Biochemist: The target is a carboxypeptidase regulatory-like domain-containing protein from Bacteroidota: MRKLILLITLISLLGTVQAQKQGIQGQVFWVSGDQMPILIPEKAITPQQGIVREVYIYNAATLKDATQQDGFFSEIQTTLVAKVLSSADGSFKVKLPEGKYSVFVKEDKGLFANLYDGNGCINCITVKPRKYSWITLAVDYQAAY

The starting antibody Fv, numbered sequentially along each chain, is: VH: QVQLQESGPGLVKPSETLSLTCTVSGFFVFLAHWHWVRQAPGKGLEWLGVIKQNGETTYNTPFTSRLTISVDTSKNQFSLKLSSVTAADTAVYYCAREREQYLDHWGQGTLVTVSS VL: EIVLTQSPDFQSVTPKEKVTITCRASQSDVYFLHWYQQKPDQSPKLLIKHNKNLASGIPSRFSGSGSGTDFTLTINSLEAEDAATYYCQQNYNDVFTFGQGTKLEIK

Here is the predicted structure of the unmutated complex.
Amino acid sequence: MRKLILLITLISLLGTVQAQKQGIQGQVFWVSGDQMPILIPEKAITPQQGIVREVYIYNAATLKDATQQDGFFSEIQTTLVAKVLSSADGSFKVKLPEGKYSVFVKEDKGLFANLYDGNGCINCITVKPRKYSWITLAVDYQAAY
Amino acid sequence: QVQLQESGPGLVKPSETLSLTCTVSGFFVFLAHWHWVRQAPGKGLEWLGVIKQNGETTYNTPFTSRLTISVDTSKNQFSLKLSSVTAADTAVYYCAREREQYLDHWGQGTLVTVSS
Amino acid sequence: EIVLTQSPDFQSVTPKEKVTITCRASQSDVYFLHWYQQKPDQSPKLLIKHNKNLASGIPSRFSGSGSGTDFTLTINSLEAEDAATYYCQQNYNDVFTFGQGTKLEIK
Repeated sequence: MRKLILLITLISLLGTVQAQKQGIQGQVFWVSGDQMPILIPEKAITPQQGIVREVYIYNAATLKDATQQDGFFSEIQTTLVAKVLSSADGSFKVKLPEGKYSVFVKEDKGLFANLYDGNGCINCITVKPRKYSWITLAVDYQAAY
Repeated sequence: QVQLQESGPGLVKPSETLSLTCTVSGFFVFLAHWHWVRQAPGKGLEWLGVIKQNGETTYNTPFTSRLTISVDTSKNQFSLKLSSVTAADTAVYYCAREREQYLDHWGQGTLVTVSS
Repeated sequence: EIVLTQSPDFQSVTPKEKVTITCRASQSDVYFLHWYQQKPDQSPKLLIKHNKNLASGIPSRFSGSGSGTDFTLTINSLEAEDAATYYCQQNYNDVFTFGQGTKLEIK
């Protein structure tokens, strides 16, 4: 009885601490070849399978802050603030302060990114107070669009 | 090949809601940002809004109270709802893809007429 | 909000001439400017991206230039097929705006 009450109390404290956490979470996907959406009337389209990759997170970087070749970046002039390895399903989660960040996937040819915002910020995401902001990372440099 | 196709009613009564869907083929909707742009007859292009890959939306200021853009990843579609329409909302409506700060693929457009 | 003002609104031009279209931004916060071509009864088509870069499949007679508040689309040696309406576009802070358009007709 007393050990169960202590365990319930400890779980409640952990839940309270987690409610104040903030950062980035998301999922890394591989996209290649002729992986097109298949609209089959009798079937639901399943989500893309995730992959294991290193995810590099920098303070917000624009196209002026990095050297680019074909979606691969080098010499990023802003600060690297985190590296995280995605899980087998591609998921990742990292605690970060409030702020604006650029998120890259480590590939053999360099750091990959394929989206920009209206200020030229590369794969940009804002971390808001007390929540995890979601980003989908598609590794698609071999896709035939 | 990436292709976008607008669909929805071509005639909408005043005060009702205009509802359009853009069907995307050859590309996954969760990999880009998606826009609605309209063009009244004989007029220029007017940007309505965007839904980002992460679901965040930004609407052109005149439309913030009337416009909703949403995405359905299971159907690979995104949609426009514009409430309380008037004759001034008569236009060709385009859906478009953005990845690199410009609209690189456009639908063919669909004319929506607001009339009694 | 950034207003883009194109000049001229309309121009009648002779084939093989050089045509210049300007786009002026109301603020210098424009990061990149893009140009679109729209022929009658067609969707707009991307022409120039990021101030000066030709979109895929666009002929080299088209060029873009400019920075800050003043941007230019140039057509060197105009072809009859270039008769269209041209729009500039920017997206500072994820808010898109288009210029009012420039219509080119062939004499």

Structural biologist: All structures and binding outcomes here are computed predictions, not measurements.

Biochemist: Does heavy F28L/heavy F30I/light V95I bind more tightly than our first reference, the starting design?

Structural biologist: No, it is predicted to bind about as tightly. Heavy 28 leaves target Q35, M36 and P37 and only grazes I45, while heavy 30 trades target T136 for F29. Light 95 has no stable contact either way.

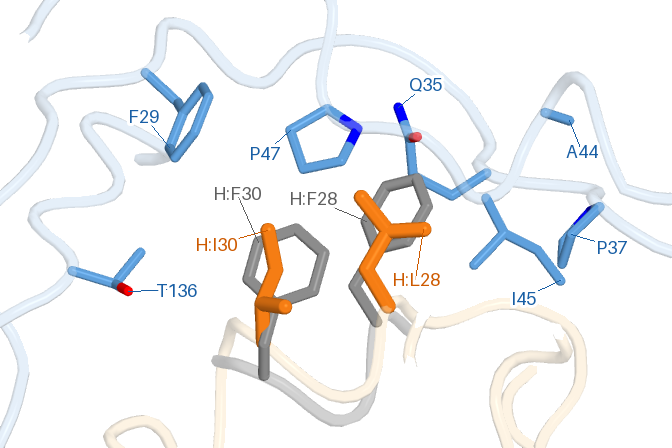
Heavy F28L/F30I near target F29, P37 and T136, with old side chains gray, new ones orange and target residues blue. These views use one predicted model apiece and draw its polar contacts as dashes; the text goes by what most predictions agree on, which may be fewer bonds.

Biochemist: What does heavy F27I/heavy L31N/light Y31F do to binding?

Structural biologist: It impairs predicted binding. Heavy I27 still rests against target Y145, and heavy 31 swaps packing on target A138 for hydrogen bonds to N114, D140 and Y145. Without its hydroxyl, light 31 loses a hydrogen bond to target T62; it also leaves N119 and G120, keeping K64. No single edit can be blamed.

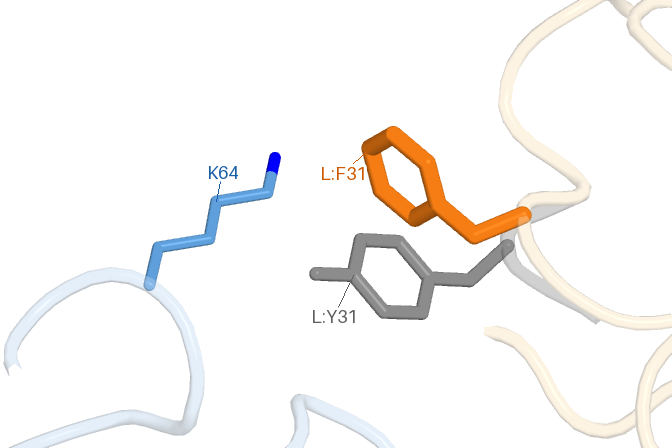
Light Y31F beside target K64, with the old binder overlaid on the new pose.

Biochemist: Is heavy F28V favourable or unfavourable?

Structural biologist: Neither; it looks neutral in the model. Valine meets target T46 instead of Q35, M36 and P37, and light Y31 slips off target N119 and G120. The heavy F28 ring seems dispensable.

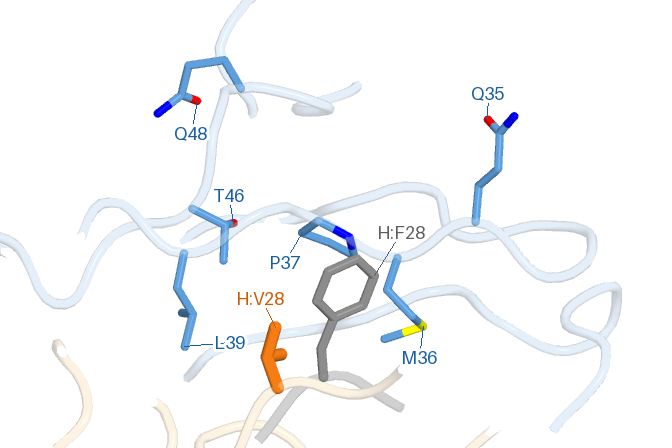
Heavy F28V near target Q35, M36, P37 and T46.

Biochemist: Would heavy F28Y/R99D/E100V bind any differently from the reference?

Structural biologist: Yes, far more weakly by prediction, with no reliable pose. In the reference, heavy R99 forms a salt bridge with target D140, lies against L115 and shares a backbone hydrogen bond with Y116. Aspartate could repel target D140, but this mutant also alters heavy E100, which contacts target Y116, and adds a hydroxyl to heavy F28, so the cause is uncertain.

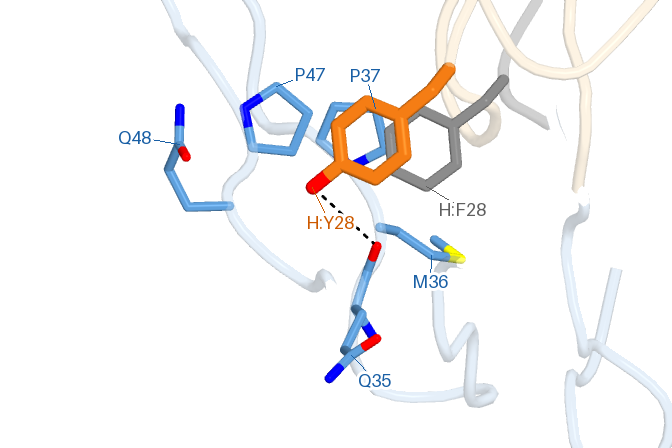
Heavy F28Y near target Q35, M36 and P37.

Biochemist: Does heavy F27V/heavy F28M/light D94N bind more tightly?

Structural biologist: No, less tightly in the model, and the pose shifts. Heavy 27 leaves target Y145 and just brushes Q48, while heavy M28 settles on target P47 and Q48. Light N94 removes a like charge near target D117 and keeps the hydrogen bond to G118. Heavy L31 and R97 gain packing, but light Y31, Y92 and N93 lose target N119, perhaps outweighing the gains.

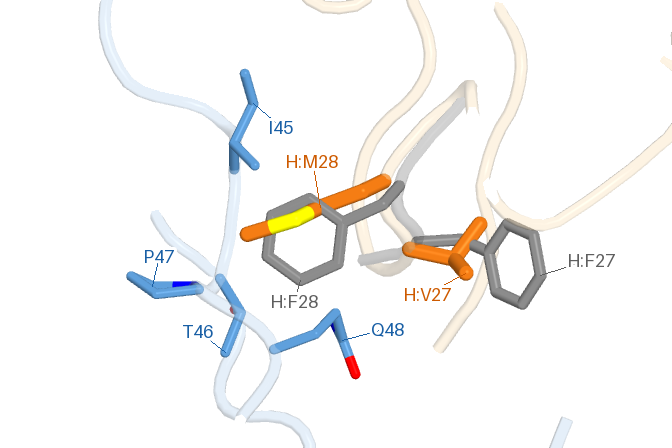
Heavy F27V/F28M near target P47 and Q48, with the old binder overlaid on the new pose.

Biochemist: How does heavy Q101H affect binding?

Structural biologist: It severely impairs predicted binding. Glutamine lies against target Y116 and D117, whereas the mutant cannot be placed with confidence. Perhaps a rigid ring fits poorly where the flexible amide sits.

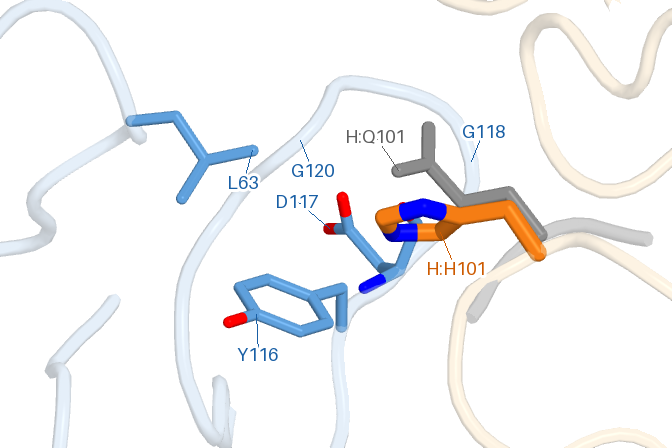
Heavy Q101H near target L63, Y116 and D117.

Biochemist: Is heavy F27M/L31Q/R99W favourable or unfavourable?

Structural biologist: Strongly unfavourable, the model says, and no dependable pose emerges. The edits replace hydrophobic partners of target Y145 and A138, and tryptophan cannot form the salt bridge to target D140. Both mutants lacking heavy R99 fare badly, though neither isolates it.

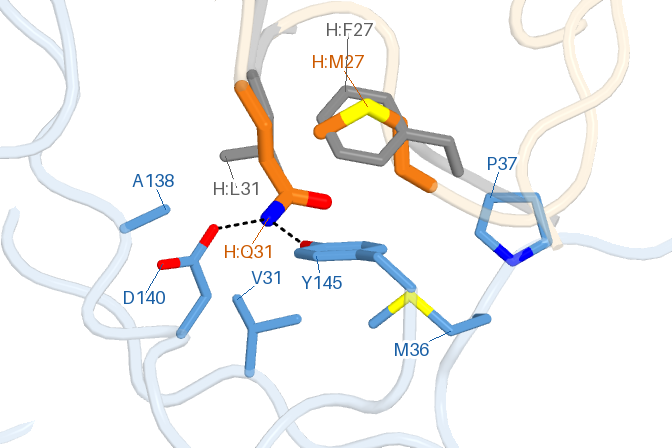
Heavy F27M/L31Q near target A138, D140 and Y145.

Biochemist: Would light Y92E bind any differently?

Structural biologist: Yes, it is expected to bind more weakly. Tyrosine leans on target N119, whereas glutamate only skims G118 and N119, and light Y31 loses target N119 too. Extra negative charge may also be unwelcome at the loop carrying target D117.

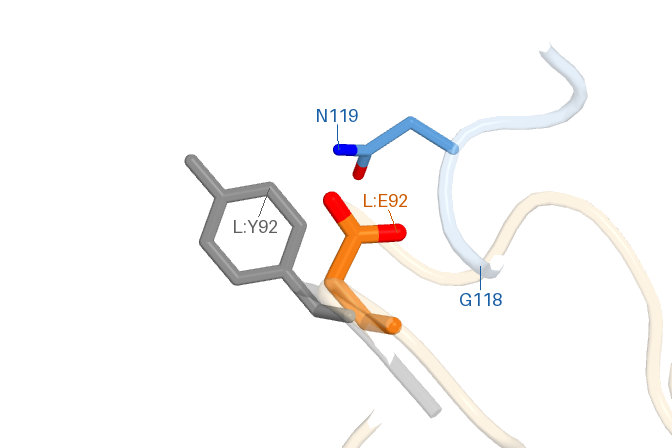
Light Y92E beside target G118 and N119.

Biochemist: Does heavy E98H bind more tightly?

Structural biologist: Yes, far more tightly by prediction, and it becomes the reference. Its own contacts hardly explain this: glutamate grazes target Y116, and histidine grazes L115 and Y116. Elsewhere, heavy F27, L31 and H33 gain packing against target V31, F29 and L115 respectively, while light Y92 loosens from target N119. Removing the negative charge may let neighbouring loops settle closer.

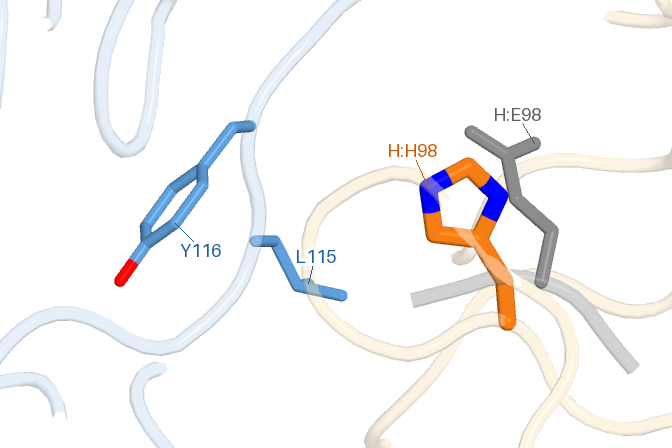
Heavy E98H beside target L115 and Y116.

Biochemist: What does light V30I do to binding?

Structural biologist: It leaves predicted binding essentially unchanged. Neither side chain touches the target consistently, so the extra carbon probably has nothing to engage.

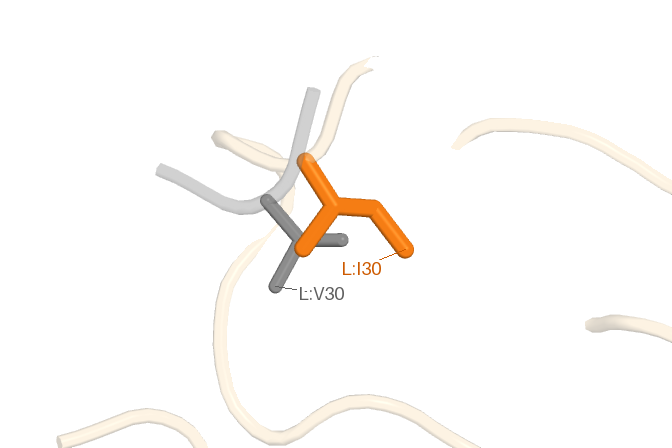
Light V30I, with no target residue close enough to draw.

Biochemist: Is heavy F30I/light V30I/light Y92K favourable or unfavourable?

Structural biologist: Neither; the prediction looks neutral. Heavy 30 gives up target F29, P47 and T136 for T46, light K92 gains a hydrogen bond to target N119, and light I30 remains without a steady partner. Losses and gains may cancel.

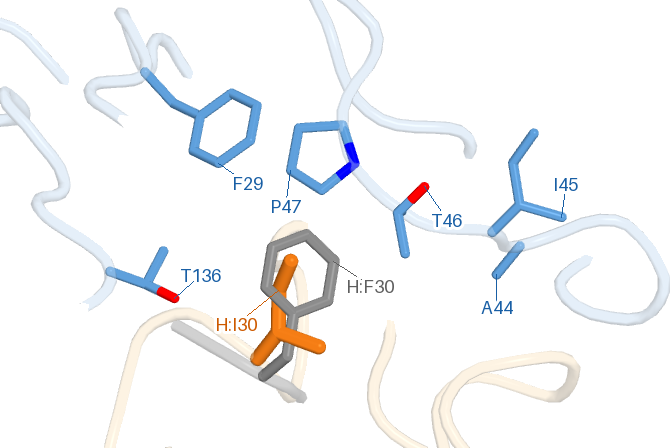
Heavy F30I near target F29, T46, P47 and T136.

Biochemist: Would heavy F28L alone bind any differently?

Structural biologist: No, essentially no differently in the model. In this reference, phenylalanine rests on target L39 and A44, while leucine finds no lasting contact. Again, that ring's packing seems to add little.

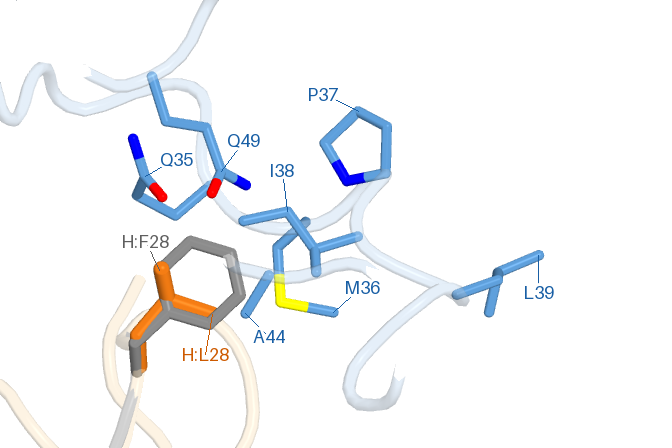
Heavy F28L near target P37, L39 and A44.

Biochemist: Does heavy F28L/heavy F30I/light A55L bind more tightly?

Structural biologist: Yes, it is predicted to, and it becomes the reference, retaining heavy E98H. Heavy 28 moves from target L39 and A44 to F29 and Q48. Heavy 30 keeps target F29 and exchanges packing on P47 and T136 for a backbone hydrogen bond to T136. The backbones of heavy G26 and L28 now hydrogen-bond to target Q48, which heavy L31 also contacts.

Smaller aliphatic side chains may let the loop's backbone approach the target. Yet both heavy edits look neutral in earlier mutants, and light A55L, though it makes no stable contact, is never tried alone. Credit belongs to the combination.

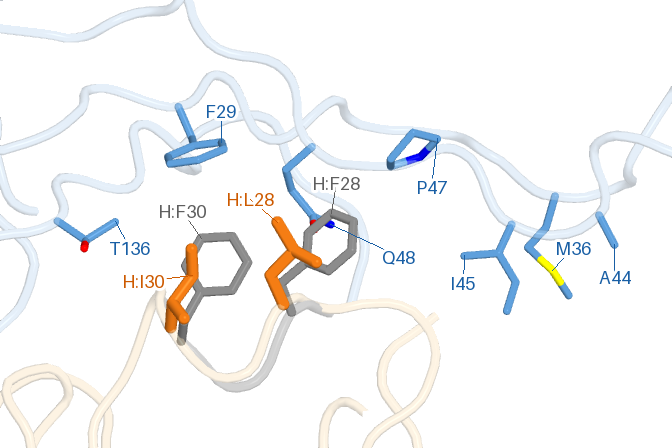
Heavy F28L/F30I near target F29, Q48 and T136.

Biochemist: What does heavy F27G/heavy L31F/light Y92W do?

Structural biologist: It impairs modelled binding. Heavy 31 gains target V31 and T136 while leaving Q48, and light W92 lies against target N119. But heavy G27 loses target Y145, heavy L28 loses target F29, and the backbone bonds to target Q48 vanish. Flexible glycine or bulky phenylalanine could be unsettling the loop.

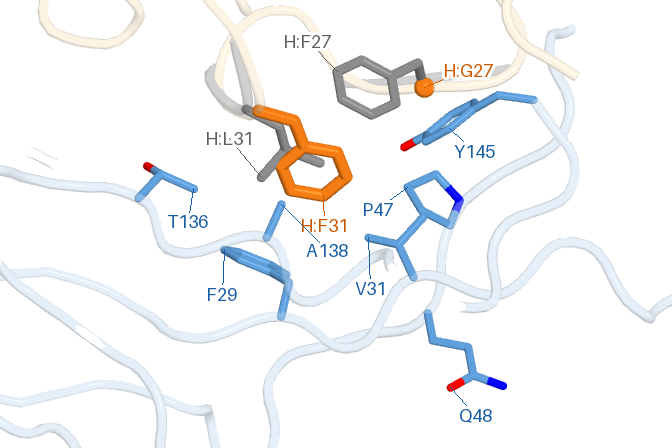
Heavy F27G/L31F near target F29, V31, Q48 and Y145.

Biochemist: Is heavy F27Q favourable or unfavourable?

Structural biologist: Unfavourable for predicted binding. A hydrogen bond to target Y145 replaces packing against it, suggesting that an amide cannot make up for burying an aromatic surface here.

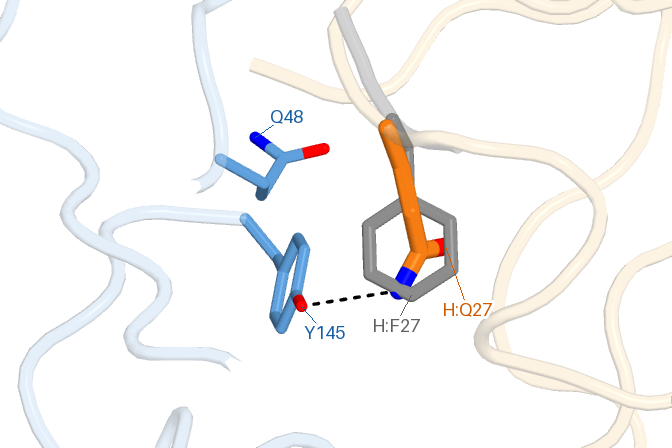
Heavy F27Q near target Q48 and Y145.

Biochemist: Which design is best overall?

Structural biologist: The one carrying heavy F28L/F30I/E98H and light A55L, with a confident modelled interface and far better predicted binding than the start: VH: QVQLQESGPGLVKPSETLSLTCTVSGFLVILAHWHWVRQAPGKGLEWLGVIKQNGETTYNTPFTSRLTISVDTSKNQFSLKLSSVTAADTAVYYCARHREQYLDHWGQGTLVTVSS VL: EIVLTQSPDFQSVTPKEKVTITCRASQSDVYFLHWYQQKPDQSPKLLIKHNKNLLSGIPSRFSGSGSGTDFTLTINSLEAEDAATYYCQQNYNDVFTFGQGTKLEIK

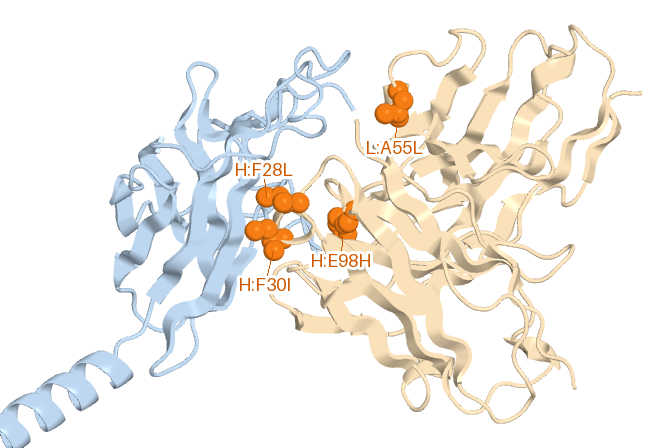
The final complex, target pale blue and binder pale orange, with side chains that differ from the start as orange spheres.

Biochemist: What does this target want from a binder?

Structural biologist: The predictions favour phenylalanine at heavy 27 against target Y145 and, in combination with light L55, aliphatic residues at heavy 28, 30 and 31 around target F29, with backbone bonds to Q48 and T136. In CDR-H3 they favour histidine over glutamate at heavy 98, glutamine at heavy 101 against target Y116 and D117, and probably arginine at heavy 99 for target D140. Heavy E100 bonds to the backbone of target N114 and Y116, while light Y31 and N93 hold target N119.

They argue against glutamine at heavy 27, histidine at heavy 101 and glutamate at light 92 and, less certainly, against giving up the heavy R99 salt bridge.